User: The target is a putative GAF sensor protein from Actinoplanes: MINNQQSTTLAAPERMRVLASIDFDNLDLRTALNRITARTAERTGLPISLATLVFNTSQMTVGATGLDDTWIAAADGTPVEWSFCANMITTGRPYVIPDAHHSEQATNPLVTIDGIGSYAGVPLTVGGQIVGAHCILGTQAHQFTPEQLAELACAAQEITALLQEFSDLD

The starting antibody Fv, numbered sequentially along each chain, is: VH: EVQLVQSGAEVKKPGASVKVSCKASGFTSILGSIHWVRQRPGQGLEWIGWINTGSGYTMFDPKFQGKARITVDASISTAYLELSRLRSDDTAVYYCSRSDGDYWGQGTLVTVSS VL: AVVMTQTPLSLPVTLGQPASISCKSSQSLLDNKFGPVFNWFQQRPGQSPKRLIYLISRRDSGVPDRFSGSGSGTDFTLKISRVEAEDLGVYYCWQYYGGLVTFGQGTKLEIK

Computed backbone of the complex, before any changes:
């Protein structure tokens, strides 16, 4: 769900410069991010957890648990128009959808075709810019608990530190 | 091996119901939807509806509302299409497919005749 | 509901020559909140349909590079640069809009 103002924010030069500074294809980074998403999925009990970078036209999945044999894993991401995470780039706040079929996401192909039923995500901030999200997803409606959201937020801080470590900022 | 395997051919009288199954095997992801598509003799593909296999939520083409029912039994990884009040023009091959059509079942011929 | 209109409905070809199939939607797929969701399917005689192209232009695994998809808005095209005997069959465009799926009528690719 991308409007003209959101499209302008996604393409902001300062944000795109920070994204370009991150060595997101680095195998050590990807391995560490995958370890964190696996831990987040286990501790929250949700079947899917991701670390994403949101570009102006696409969402890249730089860490993933629960996407094996999906087209998303094969494509290393999704179109930005389908990204739940893109909503956080414009608001800077967590984005929580307990029941995707009864929400503004109800006709999103990720919901109707790929079967996402619930989502909770927190923003990742690098170099003063929101570059993506850390999230947990289910195939059914789910009321996220404060404990699950707190785990997500703690893991997001660790992910942010890794992204900064593998960037050429400063 | 990743595949969708459908139940065998059915012969029905007008006014009866039929239930076709679609068993998914070899998939590691829990993501997906199952779509049902029919193909009448000598005609193209007609989308019937989908079910989200996790939530059980469904959606149908308006012309199949009240005619088709789609369900899933997650314990055996099987989706079902049930058609009621069958007519002779419901004679078709019925396919299941996953998501945006990355996998298709072999098709099930349903023949409706008096 | 979106109507998908394919042209031509029958496309006689000479092997080794190019082929082009057009699909027009009754409503711009750019108006979809989630962008264009558009695929091409191939159905060989006696077989189930098979996804050929997804997201307008991405070839599925194992699909030869002589197949290409393009388009935006209302107009979409499938091209085969050099038709081979194994390409004969029926081609369907497919789209998703607002929770609903629609197929085109099909284009039968057959030898001249």
């Amino acid at each position: 769900m991308i409007n003209n103002q959101q499209s302008t924010t996604l393409a902001a030069p300062e944000r795109m410069r920070v994204l370009a500074s991150i060595d997101f294809d680095n195998l050590d980074l990807r391995t560490a991010l995958n370890r964190i998403t696996a831990r987040t999925a286990e501790r929250t009990g949700l079947p899917i957890s991701l670390a994403t970078l949101v570009f102006n036209t696409s969402q890249m999945t730089v860490g993933a648990t629960g996407l094996d044999d999906t087209w998303i894993a094969a494509a290393d991401g999704t179109p930005v128009e389908w990204s739940f995470c893109a909503n956080m780039i414009t608001t800077g706040r967590p984005y929580v959808i307990p029941d995707a079929h009864h929400s503004e996401q109800a006709t999103n192909p990720l919901v109707t075709i790929d079967g996402i039923g619930s989502y909770a995500g927190v923003p990742l901030t690098v170099g003063g810019q929101i570059v993506g999200a850390h999230c947990i997803l289910g195939t059914q409606a789910h009321q996220f608990t404060p404990e699950q959201l707190a785990e997500l937020a703690c893991a997001a801080q660790e992910i942010t530190a890794l992204l900064q470590e593998f960037s050429d900022l400063d | 091996e990743v595949q969708l395997v459908q139940s065998g051919a059915e012969v029905k009288k007008p006014g009866a119901s039929v239930k076709v199954s679609c068993k998914a095997s070899g998939f590691t992801s829990i993501l997906g939807s199952i779509h049902w598509v029919r193909q009448r003799p000598g005609q193209g593909l007609e989308w019937i509806g989908w079910i989200n296999t996790g939530s059980g939520y469904t959606m149908f083409d308006p012309k199949f509302q009240g005619k088709a029912r789609i369900t899933v039994d997650a314990s055996i990884s099987t989706a079902y299409l049930e058609l009621s009040r069958l007519r002779s023009d419901d004679t078709a091959v019925y396919y299941c497919s996953r998501s945006d059509g990355d996998y298709w079942g072999q098709g099930t011929l349903v023949t409706v005749s008096s | 509901a979106v109507v998908m209109t394919q042209t031509p409905l029958s496309l006689p070809v000479t092997l080794g020559q190019p082929a082009s199939i057009s699909c027009k939607s009754s409503q711009s797929l750019l108006d979809n909140k989630f962008g264009p969701v558009f695929n091409w399917f191939q159905q060989r005689p006696g077989q189930s349909p098979k996804r050929l192209i997804y997201l307008i232009s991405r070839r599925d695994s194992g699909v030869p590079d002589r197949f290409s998809g393009s388009g935006s808005g209302t107009d979409f095209t499938l091209k085969i640069s050099r038709v081979e005997a194994e390409d004969l069959g029926v081609y369907y465009c497919w789209q998703y809009y607002g929770g609903l799926v629609t197929f085109g009528q099909g284009t039968k690719l057959e030898i001249k």

Advisor: Every structure here, and every rise or fall in binding, is computed rather than measured.

User: Does isoleucine in place of heavy-chain Thr53, with aspartate in place of light-chain Gly98, weaken or strengthen association?

Advisor: It is predicted to strengthen it, so this becomes the reference. Position 53 makes no steady contact either way, and Asp98, like glycine, only grazes target Thr107. Any benefit may be indirect: heavy-chain Leu31 now reaches target Thr70 and Ile116.

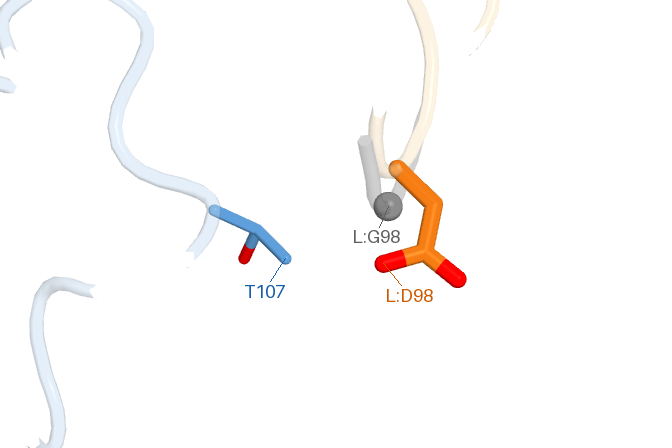
Aspartate in place of light-chain Gly98 near target Thr107, with old side chains gray, new ones orange and target residues blue. In every panel, a dashed line is a polar contact in that particular model; some don't hold up in repeat predictions, and the text doesn't count them.

User: Are glycine in place of heavy-chain Ser99, phenylalanine in place of heavy-chain Tyr103 and isoleucine in place of light-chain Gly35 tolerated without losing affinity?

Advisor: No, predicted affinity falls, and the reference stays. Ile35 gains packing against target Pro79, Glu81 and Trp82, but Gly99 lacks serine's hydrogen bond to the target's Ile113 backbone, and Phe103 no longer brushes target Asp69. The added bulk apparently doesn't offset the losses.

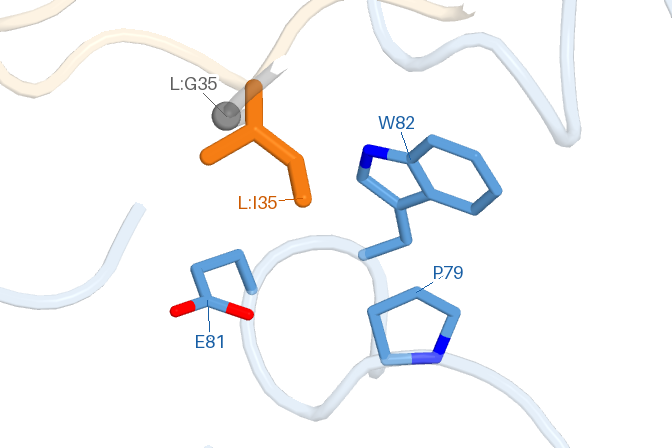
Isoleucine in place of light-chain Gly35, beside target Pro79, Glu81 and Trp82.

User: Is binding preserved with leucine in place of light-chain Tyr54 and arginine in place of light-chain Tyr96?

Advisor: No, predicted binding drops sharply, with no reliable placement on the target. Tyr54 rests on target Trp71, while Tyr96 covers target Pro109, Thr112 and Ile113. A charge may suit that largely nonpolar patch poorly.

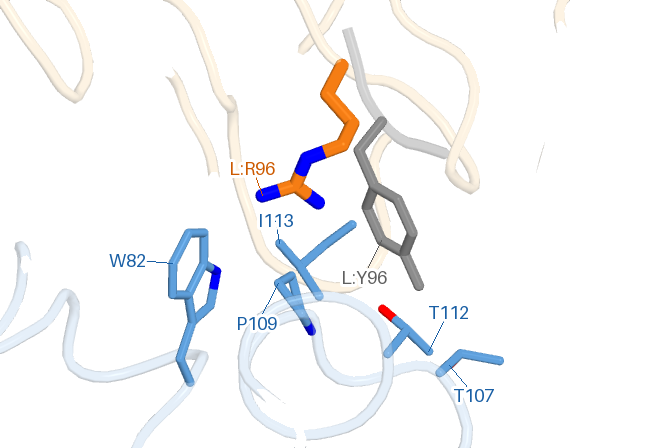
Arginine in place of light-chain Tyr96, near target Pro109, Thr112 and Ile113.

User: Is binding gained or reduced with tyrosine in place of heavy-chain Thr28 and valine in place of heavy-chain Ser33?

Advisor: Greatly reduced, by prediction. Tyr28 keeps only its backbone hydrogen bond to target Asp69. Val33 lies against target Thr112 and Ile113 but loses serine's hydrogen bonds to the Ile113 backbone, suggesting that this spot needs a small polar residue.

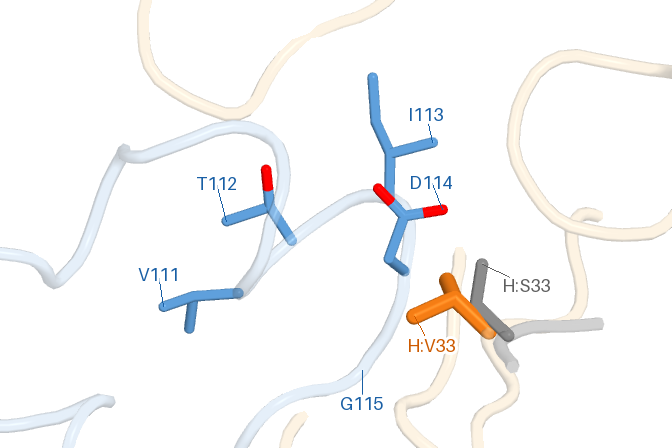
Valine in place of heavy-chain Ser33, beside target Thr112 and Ile113.

User: Do leucine in place of heavy-chain Thr28, asparagine in place of heavy-chain Ser99 and threonine in place of light-chain Gly99 weaken or strengthen association?

Advisor: They strengthen it in the model, making a new reference. Leu28 trades a side-chain hydrogen bond to target Asp69 for packing on target Asp68, and Thr99 newly meets target Thr107. Asn99 loses serine's bond to target Ile113, so neither hydrogen bond appears essential.

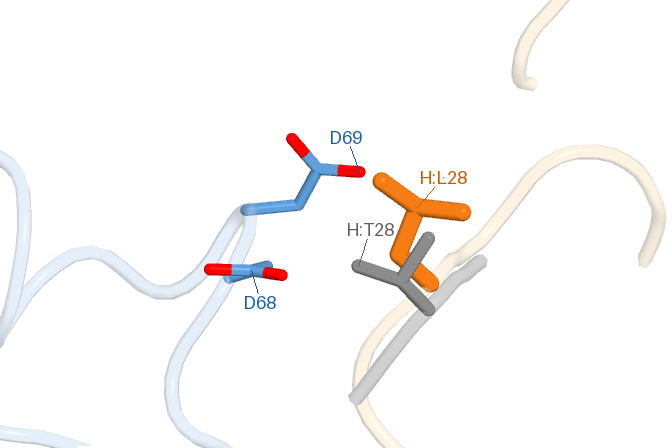
Leucine in place of heavy-chain Thr28, near target Asp68 and Asp69.

User: Is affinity maintained with leucine in place of heavy-chain Asn52, lysine in place of heavy-chain Tyr57 and methionine in place of light-chain Tyr96?

Advisor: Yes, and predicted affinity even improves, so all three carry forward. Leu52 exchanges hydrogen bonds to target His101 and Val111 for packing on target Gly115. Lys57 lies against His101, as tyrosine does. Met96 gives up hydrogen bonds to target Thr107 and Thr112 but still touches target Ile113, which heavy-chain Asn99 now presses against too. Nonpolar fit may matter more here than those bonds, though no swap is isolated.

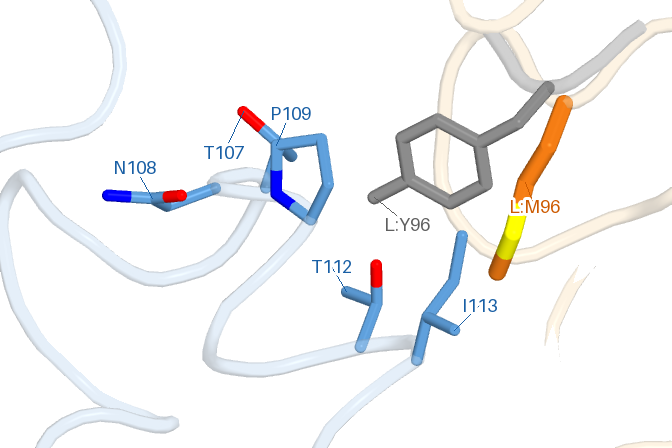
Methionine in place of light-chain Tyr96, near target Thr107, Thr112 and Ile113.

User: Is binding preserved with threonine in place of heavy-chain Leu52, threonine in place of heavy-chain Ser55 and tyrosine in place of light-chain Phe34?

Advisor: No, modelled binding is reduced, and the reference stands. Both threonines add hydrogen bonds to target His101. Tyr34 bonds to target Gln105 but loses phenylalanine's contact with target Met1. The new bonds may not repay the cost of pulling polar groups from water.

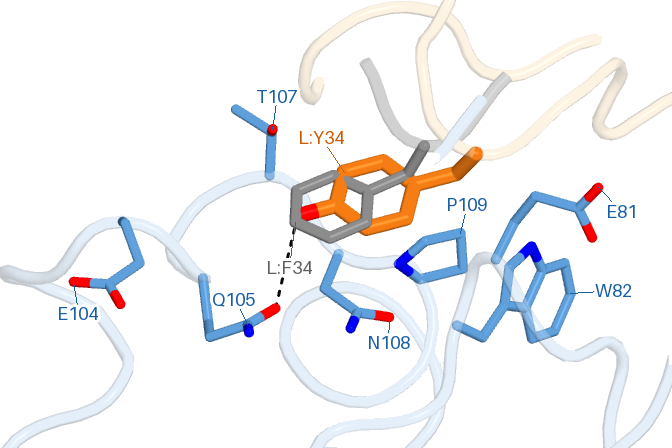
Tyrosine in place of light-chain Phe34, near target Trp82, Gln105 and Pro109.

User: Is binding gained or reduced with glycine in place of heavy-chain Ile30 and tyrosine in place of heavy-chain Lys57?

Advisor: Heavily reduced in the prediction, which finds no dependable arrangement. Ile30 sits against target Pro47 and Thr139, and glycine has no side chain to fill that space. Tyr57 fits beside target His101 in earlier references, making Gly30 the likelier cause.

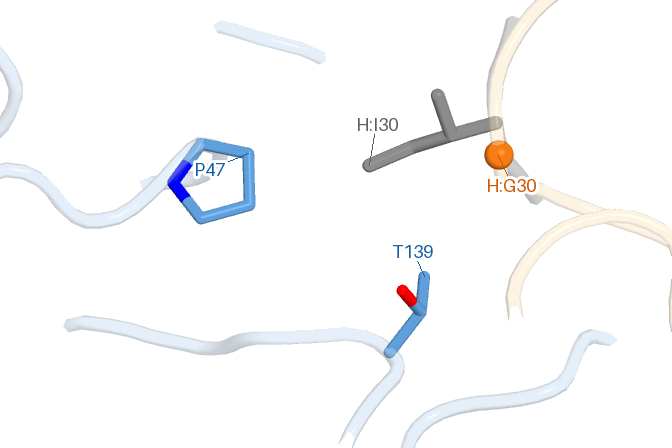
Glycine in place of heavy-chain Ile30, overlaid on the reference pose near target Pro47 and Thr139.

User: Do asparagine in place of heavy-chain Ser55, arginine in place of heavy-chain Asn99 and proline in place of light-chain Thr99 weaken or strengthen association?

Advisor: They are predicted to weaken it greatly. Yet Asn55 gains a hydrogen bond to the target's Thr139 backbone, Arg99 adds a salt bridge with target Asp114 and packing on target Trp71, and Pro99 sits closer against target Thr112. The contacts don't explain the decline.

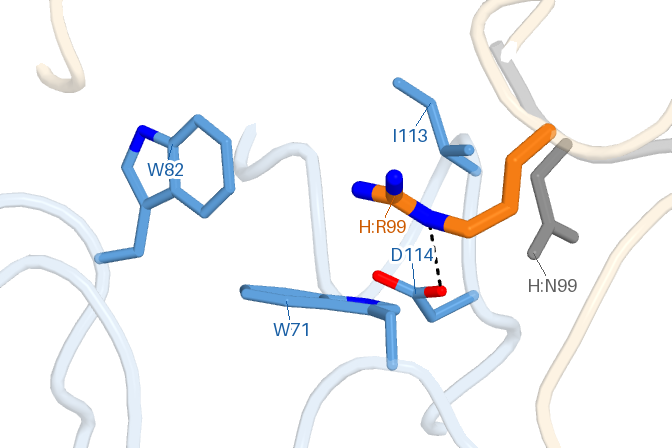
Arginine in place of heavy-chain Asn99, among target Trp71, Ile113 and Asp114.

User: Are alanine in place of light-chain Lys33, leucine in place of light-chain Phe34 and arginine in place of light-chain Met96 tolerated?

Advisor: No, expected affinity falls steeply, and the pose is uncertain. Alanine cannot reproduce lysine's reach to target Met1 and Glu104, and leucine probably covers less of target Trp82 and Pro109 than an aromatic ring. Arg96, replacing a nonpolar partner of target Ile113, again accompanies a large loss.

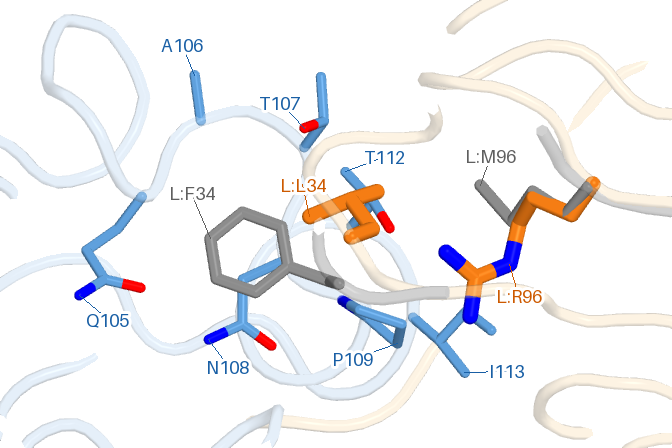
Leucine and arginine in place of light-chain Phe34 and Met96, overlaid on the reference pose near target Pro109 and Ile113.

User: Is binding preserved with phenylalanine in place of heavy-chain Leu28, arginine in place of heavy-chain Gly54 and lysine in place of light-chain Leu55?

Advisor: No, computed binding is far weaker, without a trustworthy complex. Leu28 has no steady contact to lose. Gly54's backbone bonds to target Gln140, where arginine may crowd, and Lys55 brings charge to leucine's nonpolar contact with target Trp82.

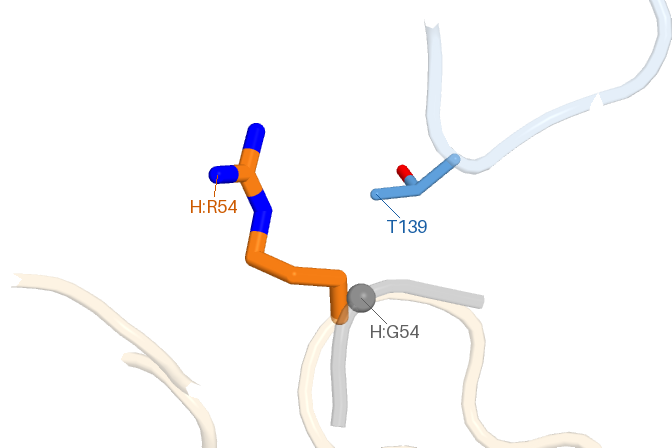
Arginine in place of heavy-chain Gly54, overlaid on the reference pose near target Thr139.

User: Is binding gained or reduced with glutamine in place of heavy-chain Leu31 and glycine in place of heavy-chain Ser55?

Advisor: Sharply reduced, by prediction, with no convincing pose. Ser55 only skims target Thr139 and Gln140, whereas Leu31 nestles against target Ile48 and Thr70. A polar amide in that hydrophobic spot is the more plausible problem.

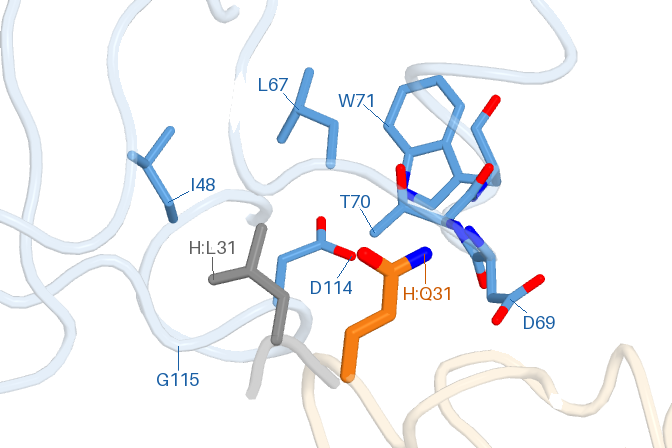
Glutamine in place of heavy-chain Leu31, overlaid on the reference pose near target Ile48 and Thr70.

User: Do tyrosine in place of heavy-chain Ser29, threonine in place of heavy-chain Lys57 and tryptophan in place of light-chain Val37 weaken or strengthen association?

Advisor: They weaken it greatly in the model, leaving the placement unresolved. Ser29 grazes target Asp68 and Thr70, and Val37 touches target Pro109, so large rings may not fit. Threonine may also fall short of target His101, which lysine reaches.

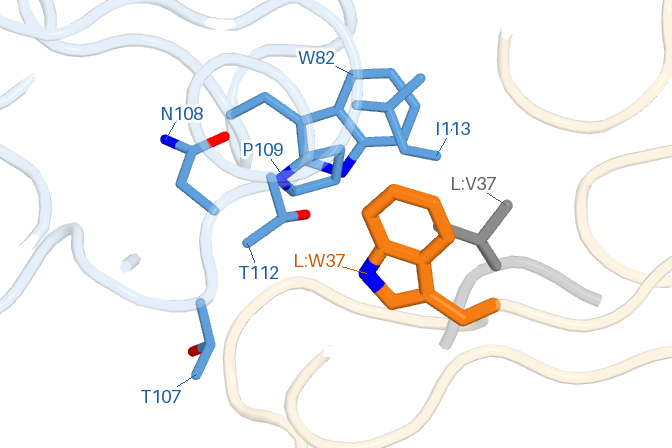
Tryptophan in place of light-chain Val37, near target Trp82 and Pro109.

User: Is affinity maintained with threonine in place of heavy-chain Leu28, serine in place of heavy-chain Asn99 and tyrosine in place of light-chain Phe34?

Advisor: No, much predicted affinity is lost. Thr28 restores hydrogen bonds to target Asp69, but Ser99 has less contact with target Ile113 than asparagine. Tyr34 bonds to target Glu104 and Gln105 while again losing target Met1. Both Tyr34 variants fare worse, hinting that phenylalanine suits this position better.

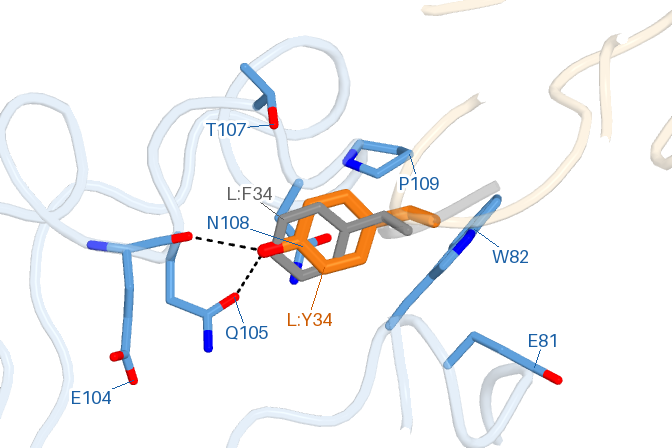
Tyrosine in place of light-chain Phe34, near target Trp82, Glu104 and Gln105.

User: Is binding preserved with tyrosine in place of heavy-chain Lys57 and isoleucine in place of light-chain Asp98?

Advisor: No, predicted binding is far lower, with no settled pose. Lys57 touches target His101, and Asp98 merely brushes target Thr107 and Thr112, so contacts explain little. Both returns to Tyr57 fare badly, so lysine may matter in this background, though neither variant isolates it.

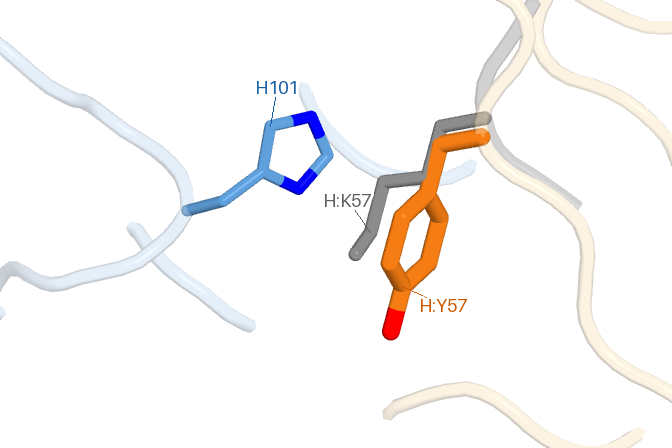
Tyrosine in place of heavy-chain Lys57, overlaid on the reference pose near target His101.

User: Which design is best overall?

Advisor: The reference carrying heavy-chain Leu28, Leu52, Ile53, Lys57 and Asn99 with light-chain Met96, Asp98 and Thr99. It is predicted to bind far better than the start, with a confidently modelled interface: VH: EVQLVQSGAEVKKPGASVKVSCKASGFLSILGSIHWVRQRPGQGLEWIGWILIGSGKTMFDPKFQGKARITVDASISTAYLELSRLRSDDTAVYYCSRNDGDYWGQGTLVTVSS VL: AVVMTQTPLSLPVTLGQPASISCKSSQSLLDNKFGPVFNWFQQRPGQSPKRLIYLISRRDSGVPDRFSGSGSGTDFTLKISRVEAEDLGVYYCWQMYDTLVTFGQGTKLEIK

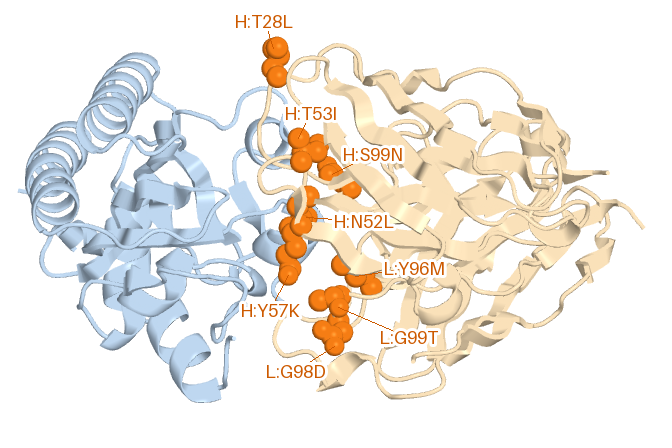
The final complex, with the target pale blue, the binder pale orange and side chains that differ from the start as orange spheres.

User: What does this target want from a binder?

Advisor: The predictions favor hydrophobic packing around a few backbone hydrogen bonds. They keep heavy-chain Ile30 and Leu31 against target Pro47 and Ile48, and small heavy-chain Gly32, Ser33 and Gly54 bonding to target Asp114, Ile113 and Gln140. Heavy-chain Leu52, Lys57 and Asn99 meet target Gly115, His101 and Ile113. Light-chain Phe34 provides a ring across target Trp82 and Pro109, supported by nonpolar light-chain Val37, Leu55 and Met96, while light-chain Lys33 reaches target Met1 and Glu104.

Although swaps are always grouped, the predictions disfavor arginine near target Ile113, bulk at the small positions, and shrinking the hydrophobic anchors or making them polar. Extra hydrogen bonds or a salt bridge do not by themselves signal better predicted binding.